# Changing a nanobody one residue at a time against a Paenibacillus protein

The starting design is a nanobody (VHH) that rests its three binding loops, the CDRs, and part of its framework against helices and nearby loops of the target. That target is a Paenibacillus "large polyvalent protein associated domain-containing protein", or possibly one domain of it. All structures and binding effects described here are inferred by computation, not observed.

Target: MKLCSTPAIAAKIARGILKKRFPATKFSVRANAYALTLSVSWDDGVMKEHVTQAIEWLEKDFVWENQEYNNSLYITYERNLSPERKAIIHNRLVDEKIDTEWFGEFRSTFLRSAERRLIQEFVLSDGIK

Starting binder: QVQLVETGGGLVQAGGSLRLSCATSGFIDDFYMTGWYRQAPGKERELVASIFDIGVILYADSVKGRFTISRDNAKNTISLEMNSLKPDDTAVYYCNITVFSPPRKENWGQGTQVTVSS

Predicted complex (target, then binder):
Amino acid sequence: MKLCSTPAIAAKIARGILKKRFPATKFSVRANAYALTLSVSWDDGVMKEHVTQAIEWLEKDFVWENQEYNNSLYITYERNLSPERKAIIHNRLVDEKIDTEWFGEFRSTFLRSAERRLIQEFVLSDGIK
Amino acid sequence: QVQLVETGGGLVQAGGSLRLSCATSGFIDDFYMTGWYRQAPGKERELVASIFDIGVILYADSVKGRFTISRDNAKNTISLEMNSLKPDDTAVYYCNITVFSPPRKENWGQGTQVTVSS
Repeated sequence: MKLCSTPAIAAKIARGILKKRFPATKFSVRANAYALTLSVSWDDGVMKEHVTQAIEWLEKDFVWENQEYNNSLYITYERNLSPERKAIIHNRLVDEKIDTEWFGEFRSTFLRSAERRLIQEFVLSDGIK
Repeated sequence: QVQLVETGGGLVQAGGSLRLSCATSGFIDDFYMTGWYRQAPGKERELVASIFDIGVILYADSVKGRFTISRDNAKNTISLEMNSLKPDDTAVYYCNITVFSPPRKENWGQGTQVTVSS
């Protein structure tokens, strides 16, 4: 299916689909007409795979209204940790007596590994639900 | 299941007008698009005009300014007003409802022939 459209229109369609399909999640959808991109971001909640399945077809079905050929919309997806989950991770690191301070540009390999482990627990929990 | 029935096709001279109608029935509980497609002999079926659930209307470049899609919720109909018709507009026209669930589901009418003579 090929229609002439703009990134702003694609963003409007994406917002409609996401609100109907995932009403419990708040999405930020931003269009950049110059870069031909649609940036989708949200905190916690629905897994990236489900969001991709719902709207990735927009990349294939649109042609830029003022373009001559072969321009495609590109969608990026960013699932973030909420402030609440960041606080939980911080408190857990403190309870494990892991130093959470930065030293200039450096974070210890130990701190990075511990954070990654704790983040993964949330990812697994969300994927199960 | 959604059912779709097209009417209004026929033979018309170049420069003339036709109005296609699509009677719809059934229930849709997800995000959807309604639209008109056409298929000329030896060509792939192409989307001509669409109305999304949220009211966004899109047209193919070849029909912009000449065709108008509209929806009448009270009559459960989707219409395509075709003006300034050209021989290249000759095709079978199909009404469609597409539901954007994974996987995407499409519901088609039987088609109505539009023939534009020189």

Numbering runs sequentially along each chain, without an antibody scheme. The binder's Phe31 and Phe52 meet target Ile13, its Phe100 lies against Trp57, and its Asp30, Asp53, Lys64 and Arg104 pair with opposite charges. Each mutant is made from, and compared with, the template, the best design so far.

## 1. p.Asp30Trp

In CDR1, binder Asp30 forms a salt bridge with target Arg21. Under p.Asp30Trp, predicted affinity moves downward. Tryptophan only grazes target Arg21 and Gln53, and binder Phe100 loses its backbone hydrogen bond to Arg21. The looser hold on that arginine probably contributes.

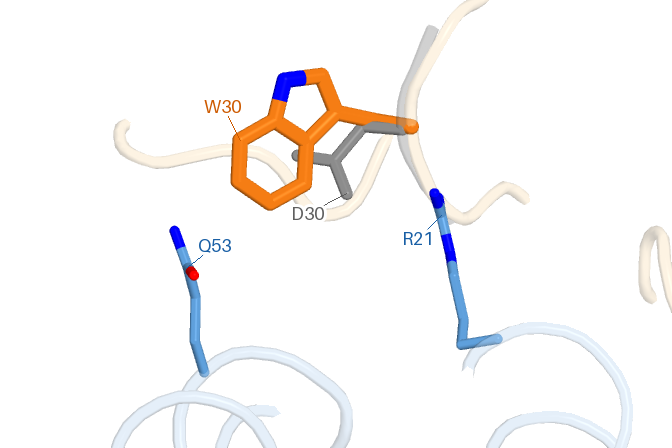
Close-up of p.Asp30Trp, with the old binder laid onto the new pose, the old side chain gray, the new one orange, and target Arg21 and Gln53 blue. Here and below, any dashes link polar atoms that lie close in one sampled model; some don't hold up in repeat predictions, and the text doesn't count them.

## 2. p.Ile54Asn

Binder Ile54, in CDR2, rests against target Lys12. Our model suggests that p.Ile54Asn enhances recognition of the target. Asparagine hydrogen-bonds to the Lys12 backbone, while binder Val56 gains contact with target Ile13 and binder Phe31 loses it. A small neutral amide seems to suit this stretch of helix. This mutant becomes the template.

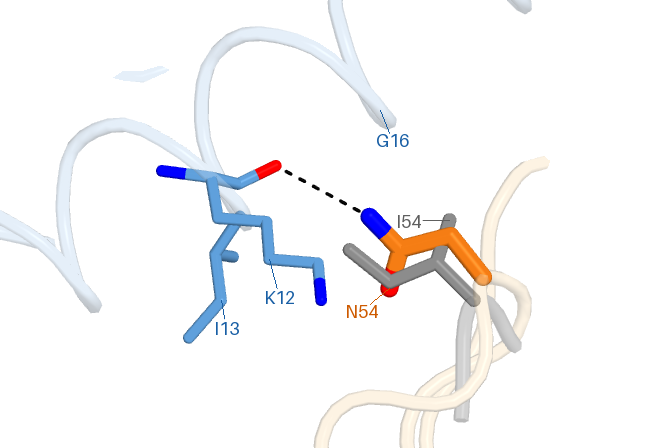
The p.Ile54Asn site with target Lys12, Ile13 and Gly16.

## 3. p.Phe31Tyr

Phe31 of CDR1 covers target Gly16, Ile17 and Lys20. Following p.Phe31Tyr, the modelled complex shows greatly impaired binding. Tyrosine touches the same residues, so the contacts do not explain the loss. Its hydroxyl may be costly to bury.

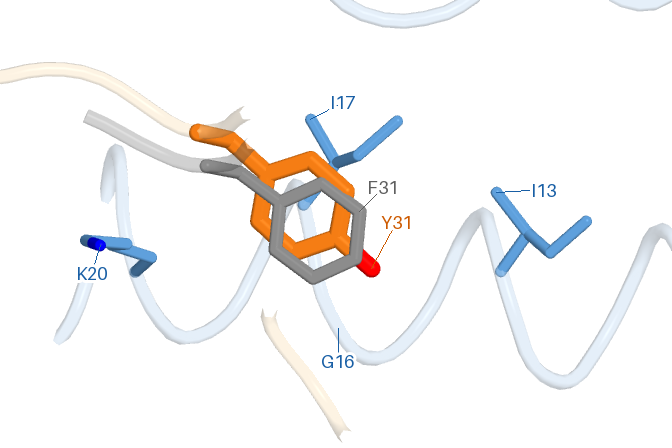
The p.Phe31Tyr site with target Ile13, Gly16, Ile17 and Lys20.

## 4. p.Arg104Ser

Arg104 of CDR3 makes a salt bridge with target Asp61. Under p.Arg104Ser, computed affinity falls. Serine makes no lasting contact, probably because it is too short to reach the target.

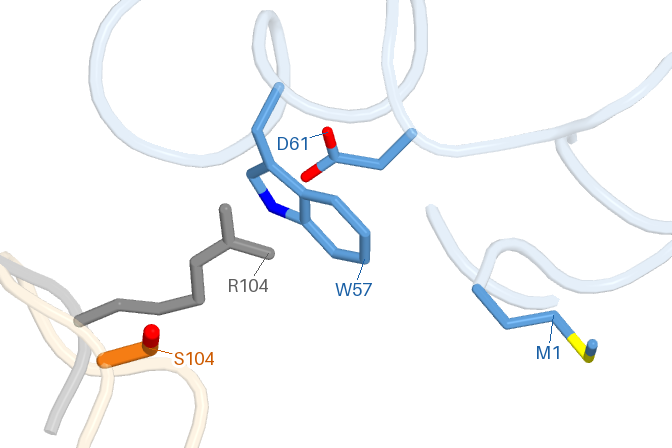
The p.Arg104Ser site with target Met1, Trp57 and Asp61.

## 5. p.Val99Ile

Val99, also in CDR3, has no persistent contact with the target. Our model suggests that p.Val99Ile leaves recognition about the same. Isoleucine does not engage the target either, so its extra carbon apparently adds little. The template keeps valine.

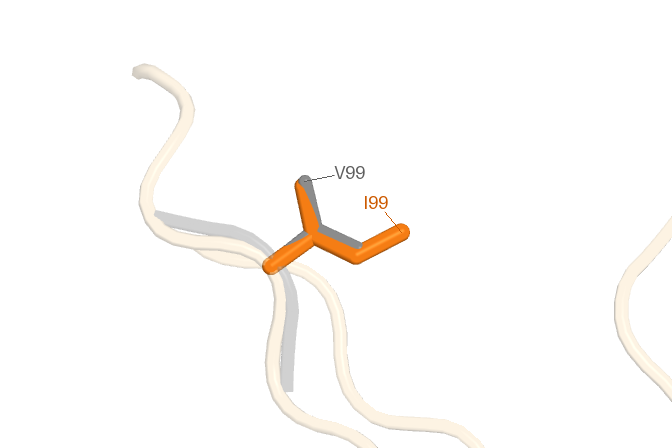
The p.Val99Ile site, with no target residue near enough to draw.

## 6. p.Asn54Asp

Binder Asn54 hydrogen-bonds to the backbone of target Lys12. Following p.Asn54Asp, predicted binding is impaired. Aspartate forms a salt bridge with Lys12, but the binder shifts: its Asp30 leaves target Arg21 for Lys20, and its Asp53 loses Lys20. The new charge pair seems not to repay the disruption.

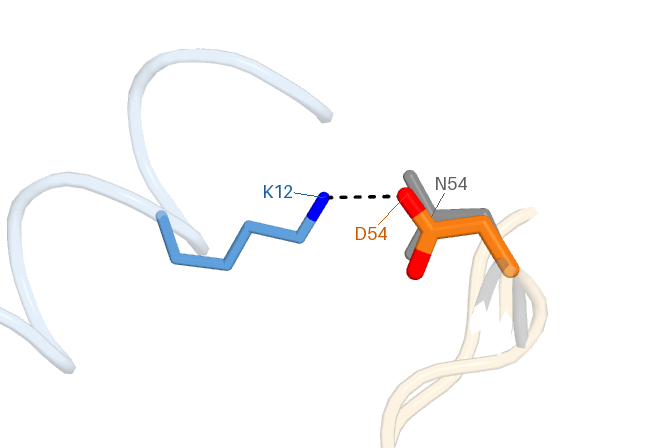
The p.Asn54Asp site with target Lys12, the old binder laid onto the new pose.

## 7. p.Leu58Asn

In the template, Leu58 of CDR2 nestles among target Leu3, Ser5, Ile9 and Phe62. Under p.Leu58Asn, predicted affinity drops sharply. Asparagine merely brushes Ile9, the pose moves, and binder Asn54 loses its hydrogen bond. This largely hydrophobic patch likely needs a nonpolar partner.

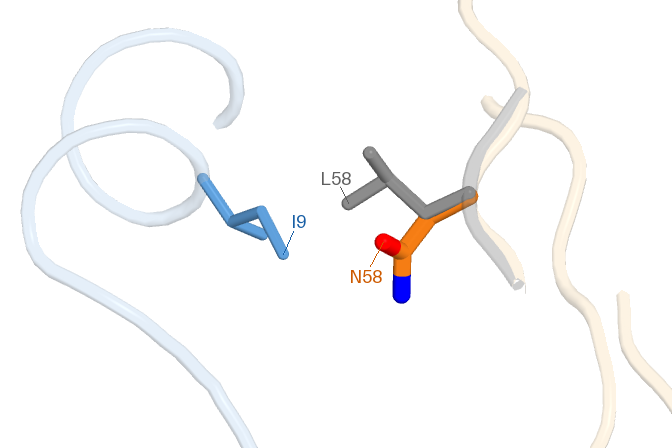
The p.Leu58Asn site with target Ile9, the old binder laid onto the new pose.

## 8. p.Phe52Leu

Phe52 of CDR2 lies against target Ile13. Our model suggests that p.Phe52Leu hinders recognition. Leucine still reaches Ile13, but the binder repositions, losing the Asn54 hydrogen bond and Val56 packing at target Lys12. A broad, flat ring may support this loop better than a branched chain.

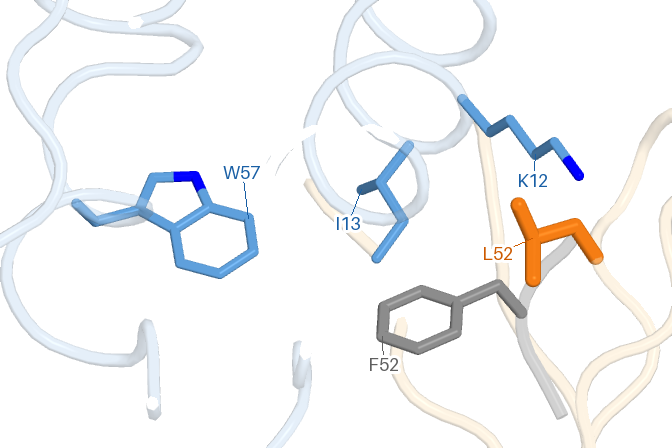
The p.Phe52Leu site with target Lys12, Ile13 and Trp57.

## 9. p.Phe52His

Histidine now replaces the same binder ring beside target Ile13. Following p.Phe52His, computed binding is severely impaired. The binder cannot be placed reliably, so its contacts are unknown. Histidine may be too small and polar for this spot.

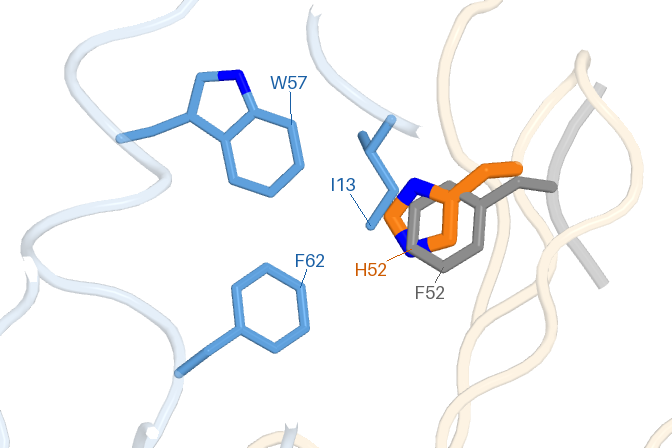
The p.Phe52His site with target Ile13, Trp57 and Phe62.

## 10. p.Arg104Gln

This change removes the charge that pairs binder Arg104 with target Asp61. Under p.Arg104Gln, predicted affinity hardly moves. Glutamine settles against target Trp57, suggesting that a long polar side chain can do without the salt bridge. The template retains arginine.

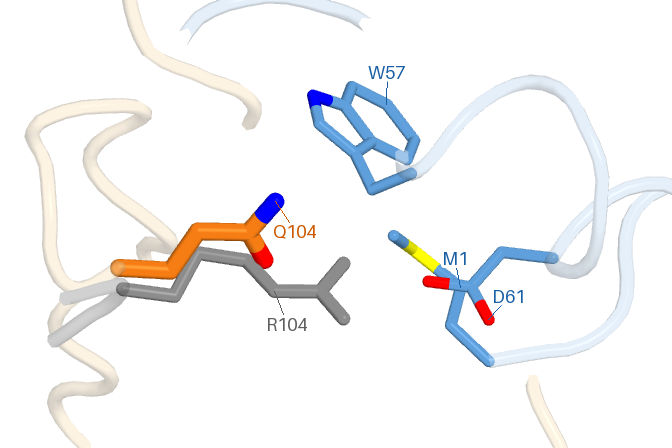
The p.Arg104Gln site with target Met1, Trp57 and Asp61.

## 11. p.Arg104Tyr

Here an aromatic residue replaces binder Arg104, the partner of target Asp61. Our model suggests that p.Arg104Tyr weakens recognition. Tyrosine leans on Asp61 without pairing charges, and binder Phe100 loses its hydrogen bond to target Arg21. The rigid ring may disturb how CDR3 sits.

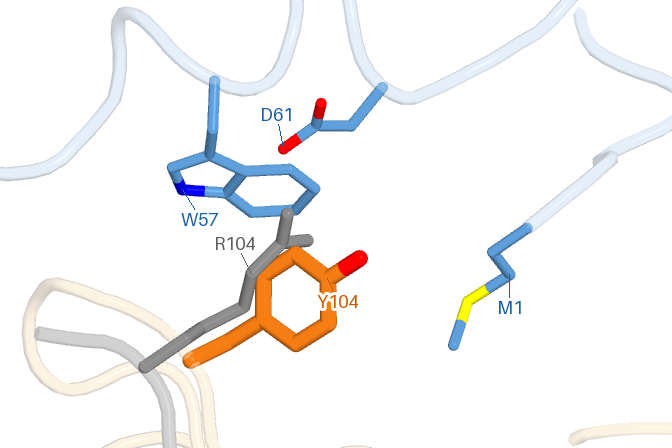
The p.Arg104Tyr site with target Met1, Trp57 and Asp61.

## 12. p.Asp30Val

Binder Asp30, paired with target Arg21, becomes a small nonpolar residue. Following p.Asp30Val, the modelled complex shows poorer binding. Valine only skims target Lys20, and the hydrogen bond from binder Phe100 to Arg21 disappears. As with tryptophan, letting go of Arg21 is a plausible cause.

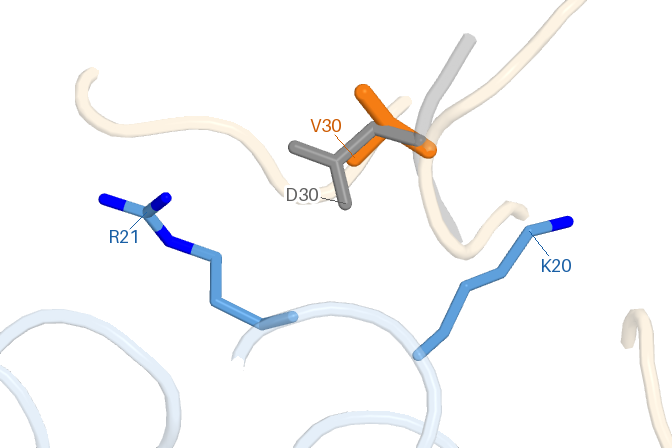
The p.Asp30Val site with target Lys20 and Arg21.

## 13. p.Arg104Leu

Binder Arg104, bridged to target Asp61, gives way to a purely hydrophobic side chain. Under p.Arg104Leu, expected affinity declines. Leucine contacts target Trp57 as glutamine does, so that contact alone seems insufficient. Taken together, the changes here point to a preference for length, flexibility and a polar tip.

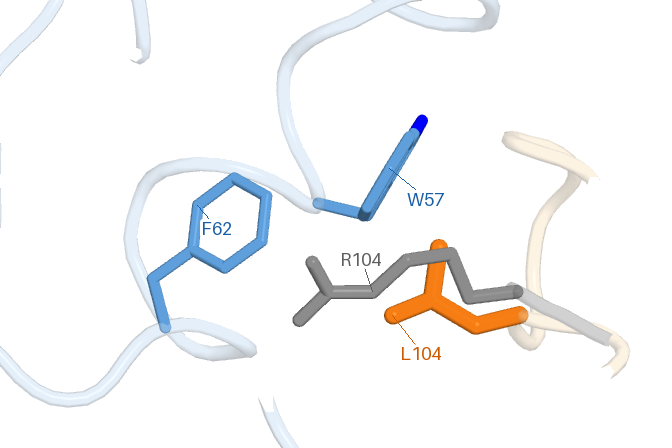
The p.Arg104Leu site with target Trp57 and Phe62, the old binder laid onto the new pose.

## 14. p.Tyr59Phe

Tyr59 of CDR2 makes no sustained contact with the target. Our model suggests that p.Tyr59Phe has little effect on recognition. Phenylalanine makes none either, so the hydroxyl appears unimportant to the interface. The change is not carried forward.

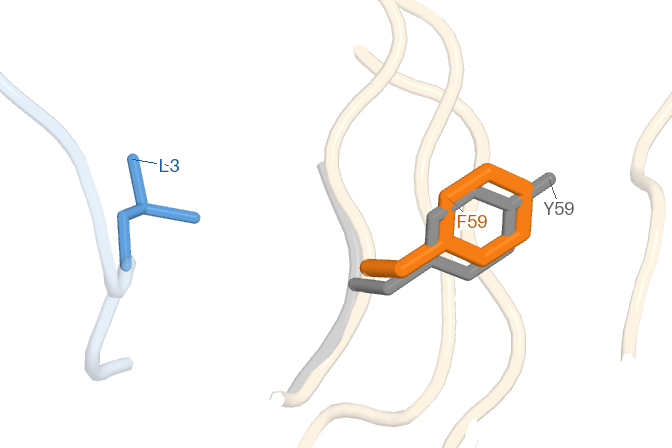
The p.Tyr59Phe site with target Leu3.

## 15. p.Phe52Tyr

This change adds a hydroxyl to binder Phe52, which rests on target Ile13. Following p.Phe52Tyr, the complex shows improved predicted binding. Tyrosine keeps Ile13, while binder Met33 and Phe100 lose target Met1, and binder Leu58 loses target Leu3. These contacts do not explain the gain, though the leucine and histidine results suggest that retaining a six-membered aromatic ring matters. This mutant becomes the template.

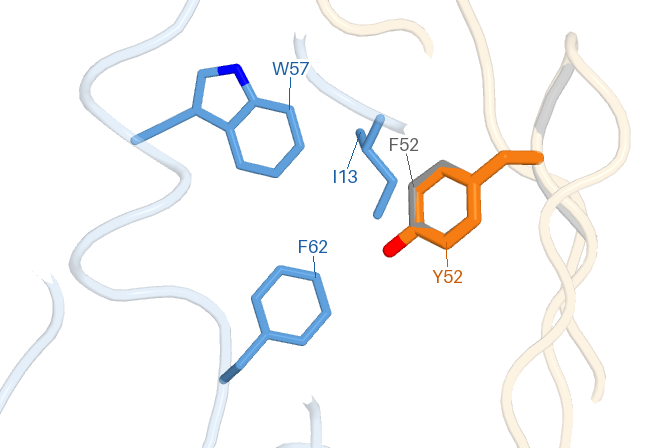
The p.Phe52Tyr site with target Ile13, Trp57 and Phe62.

## 16. p.Asp30Tyr

In the new template, Asp30 still pairs with target Arg21. Under p.Asp30Tyr, computed affinity stays about level. Binder Phe100 again loses its hydrogen bond, but tyrosine lies against Arg21, which neither tryptophan nor valine manages. That packing may replace the salt bridge. The template keeps aspartate.

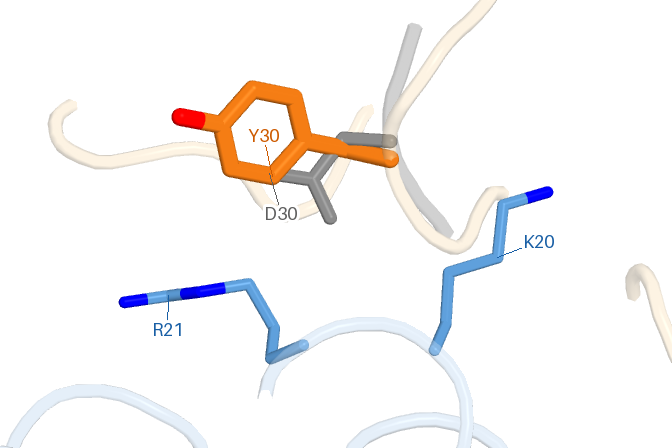
The p.Asp30Tyr site with target Lys20 and Arg21.

## 17. p.Asn54Lys

Binder Asn54, bonded to the backbone of target Lys12, becomes a longer, positively charged residue. Our model suggests that p.Asn54Lys strongly hinders recognition. No dependable pose emerges, so repulsion from Lys12 and nearby target lysines is only a possible explanation.

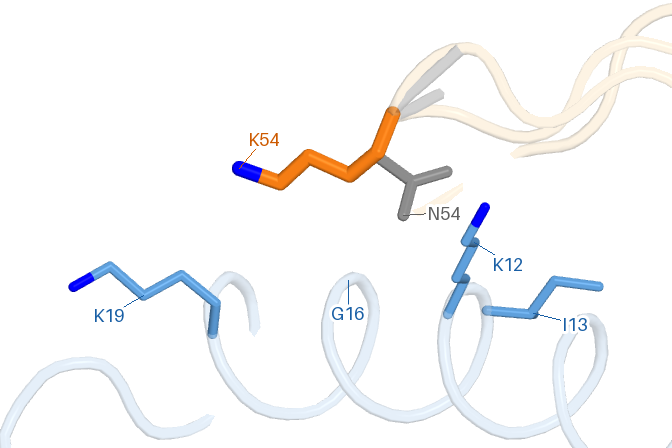
The p.Asn54Lys mutant laid onto the template's pose, with target Lys12, Ile13, Gly16 and Lys19.

## What the target wants from a binder

The best design carries p.Ile54Asn and p.Phe52Tyr. It is predicted to bind far better than the starting design, with moderate confidence in the modelled interface.

Final binder: QVQLVETGGGLVQAGGSLRLSCATSGFIDDFYMTGWYRQAPGKERELVASIYDNGVILYADSVKGRFTISRDNAKNTISLEMNSLKPDDTAVYYCNITVFSPPRKENWGQGTQVTVSS

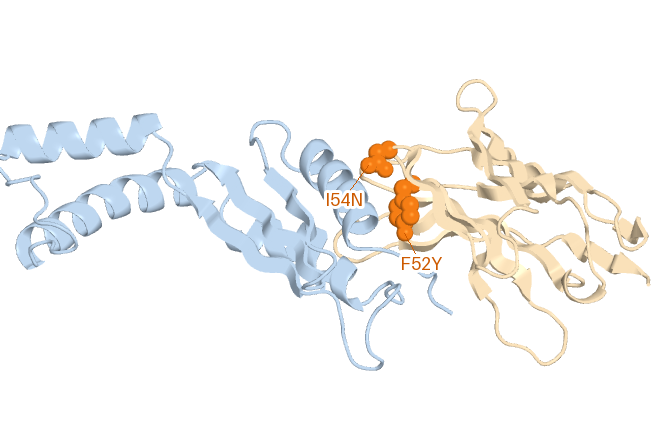
The whole final complex, with the target pale blue, the binder pale orange, and the side chains from p.Ile54Asn and p.Phe52Tyr as orange spheres.

The predictions favor aromatic rings against the target helix around Ile13, with phenylalanine at binder position 31 and tyrosine at 52. The same added hydroxyl is strongly disfavored at the first and favored at the second, so each ring needs its own test. They also favor hydrophobic leucine at 58 against target Ile9 and Phe62, and a small neutral amide at 54 to bond with the Lys12 backbone.

Elsewhere they allow some choice. Binder position 30 does best when it engages target Arg21, through aspartate or tyrosine, and 104 with a long, flexible polar residue, arginine or glutamine. Binder Leu47, Asp53, Val56 and Phe100 also form part of the interface, but their preferences are untested.

The predictions disfavor either charge at binder position 54, asparagine at 58, leucine or histidine at 52, tryptophan or valine at 30, and serine, leucine or tyrosine at 104. Conservative changes at 59 and 99, which do not engage the target, bring no predicted gain.